Client: The target is bacterial ribonuclease HII: MHQASLSQEKFLWEKGMRLICGIDEVGRGALAGPLVVGAVVFPPFSKPIGGITDSKLLTAKKRRGLAEKIRLQAQAFAFGEIAPQIIDCKGIVFAFQAAARQAIRNLSLEPGFFLIDAFPLKYIPARKQKAIIKGDRQVYSIAAASIMAKVYRDELMEKLDERYPQYRWYNNKGYGTKIHREVIRERGPSLHHRMTFLGKMI

The starting minibinder is: MTIEEEEFRNLLKVLLIYYLFAPKSTSKEKKERIKKYAIILIEVHMKKISPKSEQYKILSKLKEFFEKLLQ

Folding the sequences together gives this model.
Amino acid sequence: MHQASLSQEKFLWEKGMRLICGIDEVGRGALAGPLVVGAVVFPPFSKPIGGITDSKLLTAKKRRGLAEKIRLQAQAFAFGEIAPQIIDCKGIVFAFQAAARQAIRNLSLEPGFFLIDAFPLKYIPARKQKAIIKGDRQVYSIAAASIMAKVYRDELMEKLDERYPQYRWYNNKGYGTKIHREVIRERGPSLHHRMTFLGKMI
Amino acid sequence: MTIEEEEFRNLLKVLLIYYLFAPKSTSKEKKERIKKYAIILIEVHMKKISPKSEQYKILSKLKEFFEKLLQ
Repeated sequence: MHQASLSQEKFLWEKGMRLICGIDEVGRGALAGPLVVGAVVFPPFSKPIGGITDSKLLTAKKRRGLAEKIRLQAQAFAFGEIAPQIIDCKGIVFAFQAAARQAIRNLSLEPGFFLIDAFPLKYIPARKQKAIIKGDRQVYSIAAASIMAKVYRDELMEKLDERYPQYRWYNNKGYGTKIHREVIRERGPSLHHRMTFLGKMI
Repeated sequence: MTIEEEEFRNLLKVLLIYYLFAPKSTSKEKKERIKKYAIILIEVHMKKISPKSEQYKILSKLKEFFEKLLQ
């Protein structure tokens, strides 16, 4: 398993930029639950935690363990979440931009530069951001944001499972497993479903 | 607050989002889909509560509202 590198952050720290924020999203393809964006800032010249990589490549147990280590190392971290109904009305591209803005606003500090997985933020000047394809595998702070967001969203879906056990969200995290789709067809969707994603199931 | 009351309030918030975020620039097709989604969610919730309840009566009126919204 490849580990994400601090090379991007070190380059920026060496240039005197102190507050570098990694950004990644989780839940883009789910049928239910919010889109979540994580934002993470590490102290300048932090040493890497071993095993930081794309959150989807980690077991749930390993992901939770790394999330705890990230919480202790990070100078700041925050989340943004956008409800399924906003996704329905405004689309997934808008939802990503909005969730990221929330995450940034929820930070206790103001980052000077952003390292973002794949797609740039429209409201951040180009000189203050870098969008990196597969950044969640390559860039330490993006990978850390990925892990934090995944743990955060998984816990939200596990809590929702207590209220809506029929959809099996504890295991599928709102994603479209066969059973999840069957329950939607048989029992209908919930207020937590992204109705635009459901097609002929409704 | 009871679980039923919390669910009702959450449904109202969802319906409000659908009402507010279907702007004039939204295509007719998308507006029809949003109306359909609101009605589906109202109907699912109404099946879970007493037809005699105030919540049911309110949702029945909201269903009518969404049915007429884009006429």

Consultant: Every structure and binding outcome here is computed, not measured.

Client: Binder Tyr37, in helix 2, rests against target Met195, Thr196 and Ile202. Does Tyr37 to Glu impair binding?

Consultant: Yes, predicted binding is severely impaired. No reliable pose emerges, probably because a short, charged side chain cannot replace a ring on this largely nonpolar patch.

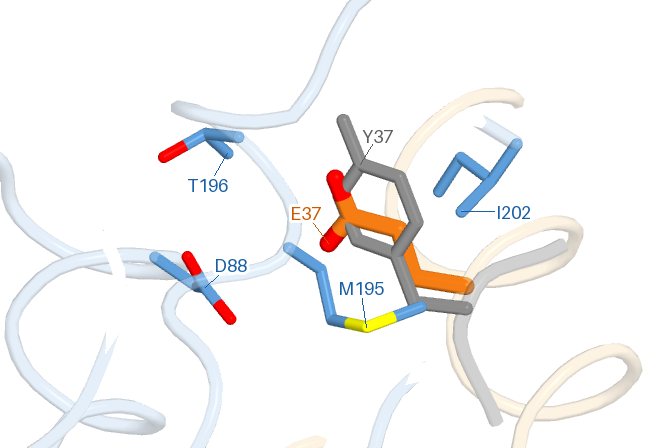
Tyr37 to Glu, with the old side chain gray, the new one orange, and target Asp88, Met195, Thr196 and Ile202 blue. In every panel, a dashed line is a polar contact in that particular model; a bond that most other predictions lack is treated as absent in the text.

Client: Binder Ile3, in a loop, grazes target Arg163, while Ile40 in helix 2 meets target Pro189, Met195 and Ile202. Say we change both to Leu. Gain, loss or no real change?

Consultant: A large predicted loss. The binder has no convincing placement. The patch beneath position 40 may be sensitive to shape, though either mutation could be responsible.

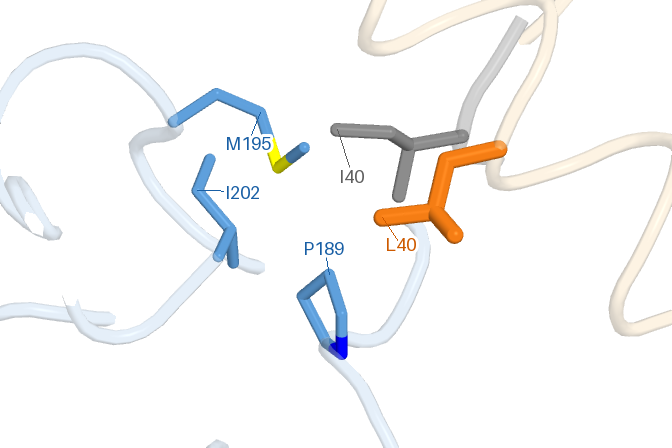
Ile40 to Leu, overlaid on the earlier pose beside target Pro189, Met195 and Ile202.

Client: Neither Tyr19 in binder helix 1 nor Lys48 in helix 2 touches the target consistently. With Tyr19 to Ala and Lys48 to Gln, is the complex more or less stable?

Consultant: More stable in the model, making this the current lead. Neither new residue makes lasting contact, but binder Tyr37 now reaches target Asp88. The benefit seems indirect and cannot be assigned to either mutation.

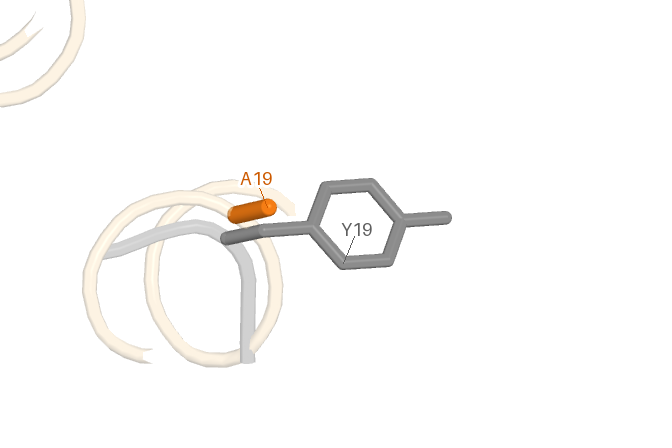
Tyr19 to Ala, with no target residue close enough to show.

Client: Binder Leu11 in helix 1 brushes target Leu191, and Lys36 in helix 2 brushes target Ile202. Tighter or looser after Leu11 to Ser and Lys36 to Gln?

Consultant: Much looser, by prediction, with no trustworthy pose. Such light contacts hardly explain it. Serine might weaken the binder's own hydrophobic packing, but its effect is not isolated.

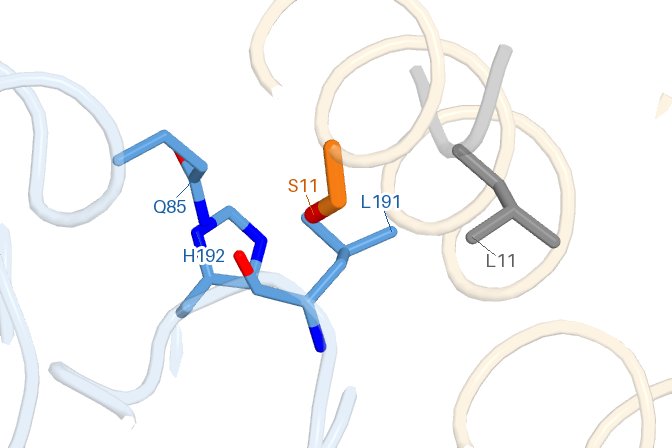
Leu11 to Ser, overlaid on the earlier pose beside target Gln85, Leu191 and His192.

Client: His45 in binder helix 2 only just reaches target Leu191. Does His45 to Tyr impair binding?

Consultant: No, it improves predicted binding and joins the current lead. Tyr45 lies against target Ser190 and Leu191, hydrogen bonding to Tyr164 and the Leu191 backbone. Binder Glu7 also gains contact with target Arg163 and Leu191, plus a hydrogen bond to His192. Tyrosine's longer reach and hydroxyl seem to suit these target loops.

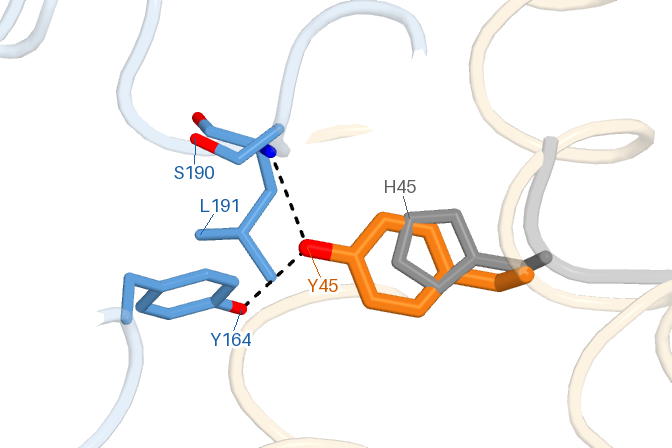
His45 to Tyr beside target Tyr164, Ser190 and Leu191.

Client: Binder Ile17 in helix 1 touches target Gln85 and Ile86, and Tyr37 covers target Asp88, Met195, Thr196 and Ile202. Would Ile17 to Pro with Tyr37 to Lys make the complex more or less stable?

Consultant: Far less stable, as modelled. Pro17 keeps both neighbours, but Lys37 retains only Met195, and binder Glu7 loses its recently gained contacts. Losing the ring probably hurts, and proline may also distort the helix.

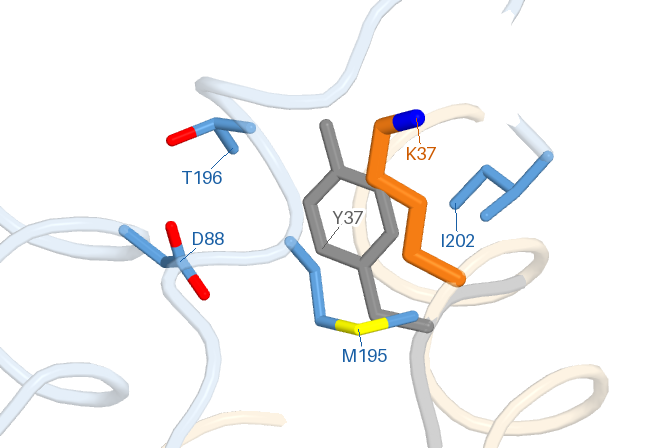
Tyr37 to Lys beside target Asp88, Met195, Thr196 and Ile202.

Client: Binder Glu4, in a loop, forms a salt bridge with target Arg163. Lys30 in helix 2 touches target Cys89 and hydrogen bonds to its backbone. Say both become Tyr. Gain, loss or no real change?

Consultant: A large computed loss. Tyr4 skims target Tyr164, Tyr30 meets target Lys90, and the binder shifts. Its Thr2 and Ile3 reach the target's Pro189 to Leu191 loop, while its Glu7 leaves Arg163 and Tyr164. The lost polar links may have helped align the binder.

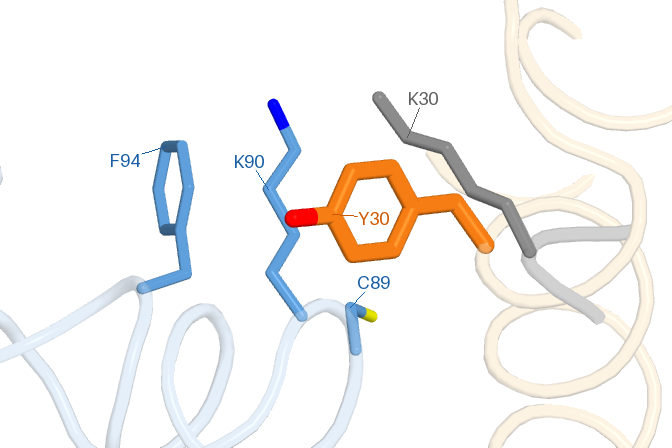
Lys30 to Tyr beside target Cys89, Lys90 and Phe94, with the old binder overlaid on the new pose.

Client: Binder Leu11 now rests on target Leu191, and Tyr45 engages target Tyr164, Ser190 and Leu191. Tighter or looser after Leu11 to Val and Tyr45 to His?

Consultant: Much looser, the predictions say. Val11 scarcely reaches Leu191 and His45 makes no lasting contact. Binder Glu4 loses its salt bridge and Glu7 some packing. Undoing the tyrosine is a likely cause, though valine may contribute.

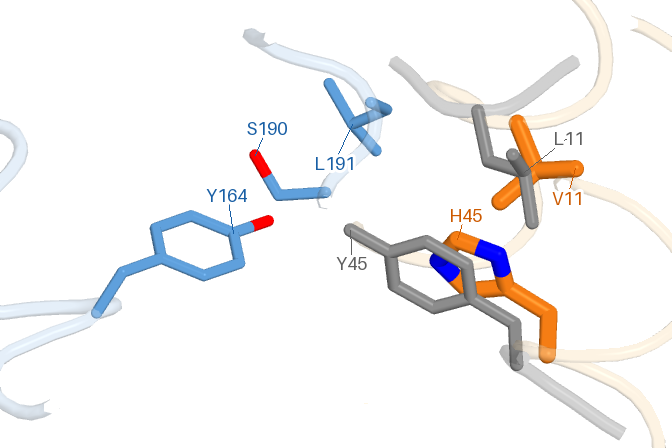
Tyr45 to His and Leu11 to Val beside target Tyr164, Ser190 and Leu191.

Client: Binder Phe21 in helix 1 covers target Ile86, Cys89 and Lys90, while Tyr37 occupies the patch around target Met195. Does Phe21 to Pro with Tyr37 to Trp impair binding?

Consultant: No, predicted binding is about the same, and the current lead stays. Pro21 makes no steady contact, and Trp37 keeps target Asp88, Met195 and Thr196 but not Ile202. Binder Lys30 swaps target Cys89 for a hydrogen bond to the Asp88 backbone. Another aromatic seems acceptable at 37, although opposing effects could be cancelling.

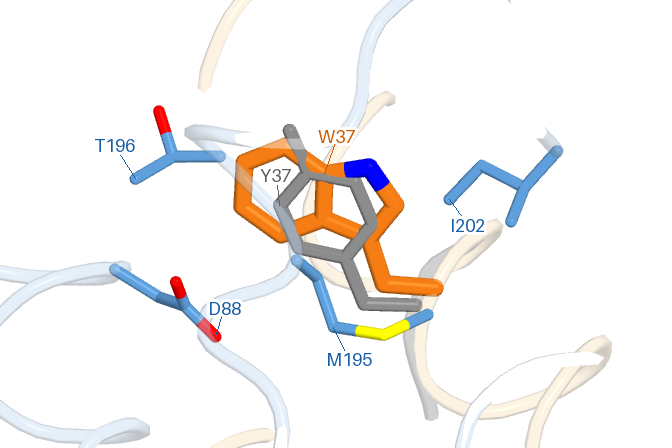
Tyr37 to Trp beside target Asp88, Met195, Thr196 and Ile202.

Client: Binder Tyr45 hydrogen bonds to target Tyr164 and the Leu191 backbone. Say we introduce Tyr45 to Arg. Gain, loss or no real change?

Consultant: A large predicted loss, leaving no dependable pose. Arginine has reach and donates hydrogen bonds, but its flexible, charged chain presumably cannot reproduce the ring's fit.

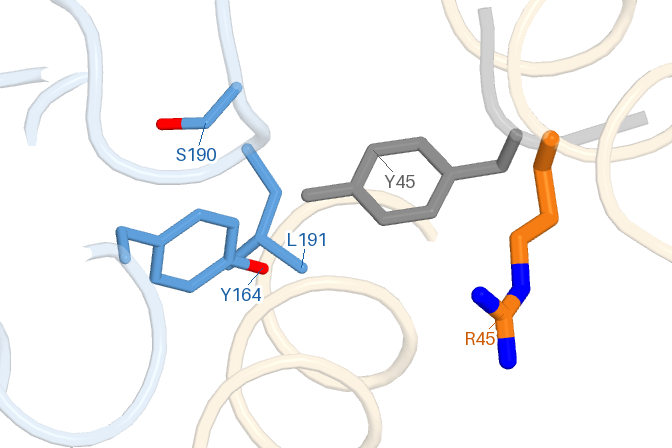
Tyr45 to Arg, overlaid on the earlier pose beside target Tyr164, Ser190 and Leu191.

Client: Binder Lys36 grazes target Ile202. With Lys36 to Arg, is the complex more or less stable?

Consultant: About equally stable in the model, so lysine stays. Arg36 hydrogen bonds to the Ile202 backbone, but competition from water may make that bond worth little.

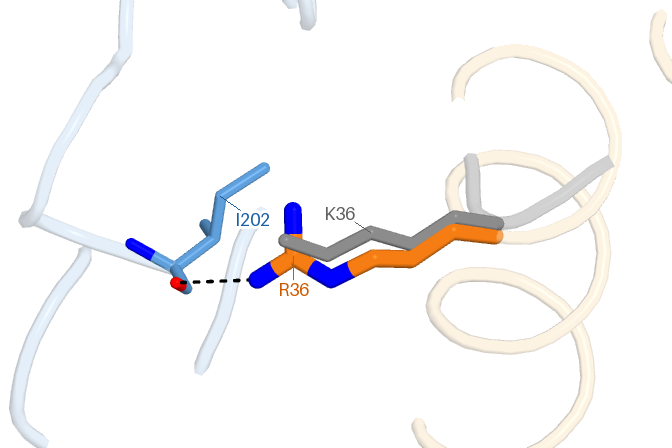
Lys36 to Arg beside target Ile202.

Client: In binder helix 1, Val14 touches target Gln85 and Leu191, while Pro23 has no regular target partner. Tighter or looser after Val14 to Ala and Pro23 to Ile?

Consultant: Tighter, by prediction, and both enter the current lead. Ala14 keeps only Gln85, Ile23 finds no steady partner, and binder Lys30 lets go of target Cys89. The contacts do not explain the gain. Both mutations may favor helix formation, but neither appears alone.

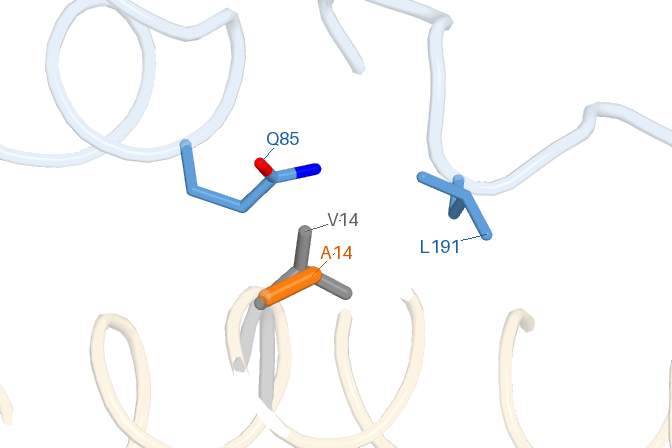
Val14 to Ala beside target Gln85 and Leu191.

Client: Binder Ile17 touches target Gln85 and Ile86, and Tyr45 still bonds to target Tyr164 and Leu191. Does Ile17 to Val with Tyr45 to Phe impair binding?

Consultant: Yes, predicted binding is impaired. Val17 keeps both neighbours, whereas Phe45 merely rests on Leu191 without hydrogen bonds. Binder Glu6 gains a salt bridge to target Arg163, but Glu7 loses target His192 and Leu11 loses target Leu191. The missing hydroxyl is the likelier cause, though valine may share the blame.

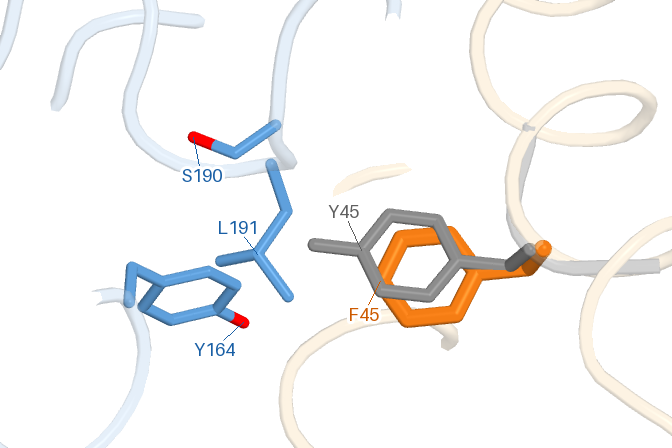
Tyr45 to Phe beside target Tyr164, Ser190 and Leu191.

Client: Binder Ala14 touches target Gln85. Tyr18, a helical turn away, lies against target Gln85, Asp88 and Cys89, hydrogen bonding to Asp88. Say we combine Ala14 to Gln with Tyr18 to Phe. Gain, loss or no real change?

Consultant: A large modelled loss. Gln14 hydrogen bonds to Gln85 and reaches target Leu191, but binder Phe18 and Tyr37 both lose Asp88. The hydroxyl may organize this patch, or glutamine may be too bulky.

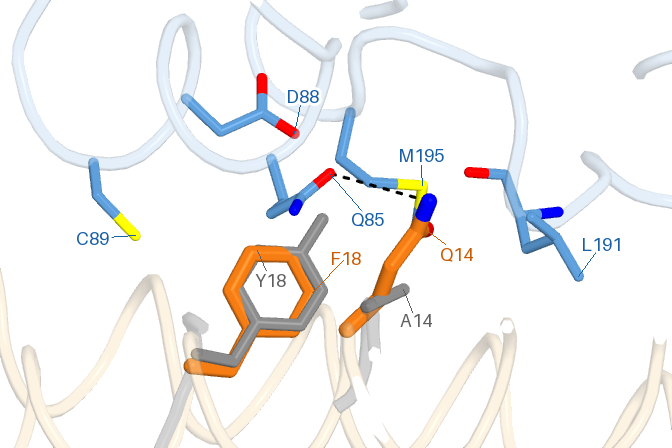
Tyr18 to Phe and Ala14 to Gln beside target Gln85, Asp88, Cys89, Leu191 and Met195.

Client: In the current lead, Lys36 still only brushes target Ile202. Tighter or looser after Lys36 to Arg in this background?

Consultant: Neither, really, as predicted, so it is not kept. The hydrogen bond to the Ile202 backbone returns, again apparently adding little.

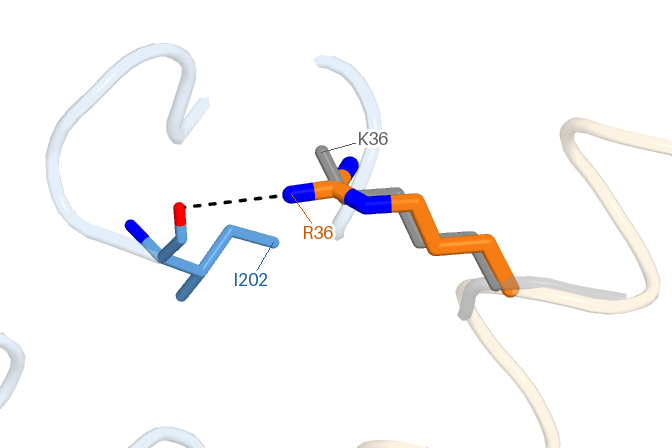
Lys36 to Arg beside target Ile202.

Client: Which variant is best overall?

Consultant: The one carrying Val14 to Ala, Tyr19 to Ala, Pro23 to Ile, His45 to Tyr and Lys48 to Gln. Its predicted binding is far better than the starting design's, and its interface is confidently modelled.

Its sequence is: MTIEEEEFRNLLKALLIYALFAIKSTSKEKKERIKKYAIILIEVYMKQISPKSEQYKILSKLKEFFEKLLQ

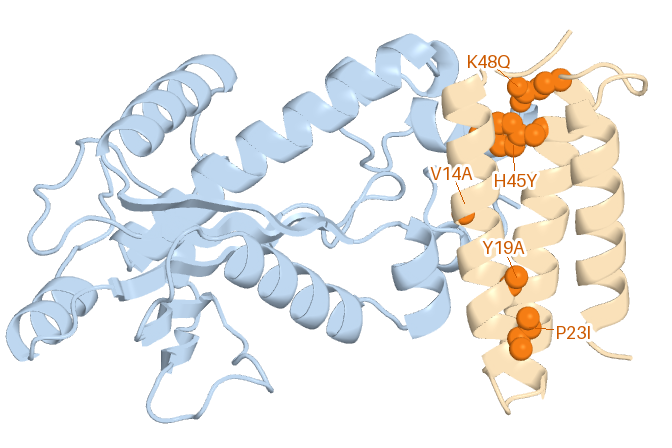
The whole final complex, with the target pale blue, the binder pale orange and the side chains changed from the start as orange spheres.

Client: What does this target want from a binder?

Consultant: The predictions favor nonpolar packing with well-placed hydroxyls. The clearest preference is tyrosine at binder position 45, bonding to target Tyr164 and the Leu191 backbone. Position 37 favors an aromatic over target Met195 and Thr196. Paired mutations suggest, less firmly, keeping binder Tyr18 for target Asp88, along with Leu11, Ile40 and a small residue at 14.

Around these, the binder's acidic Glu4 and Glu7 meet target Arg163, with Glu7 bonding to Tyr164 and His192. Its hydrophobic Ile17, Phe21 and Ile34 cover the target's helix from Gln85 to Lys90, and its Asn10 and Leu41 meet target Leu191.

The predictions argue against charge at 37, replacing Tyr45, or trading both Glu4 and Lys30 for tyrosine. They also caution that an extra hydrogen bond, like that of Arg36, need not improve a design.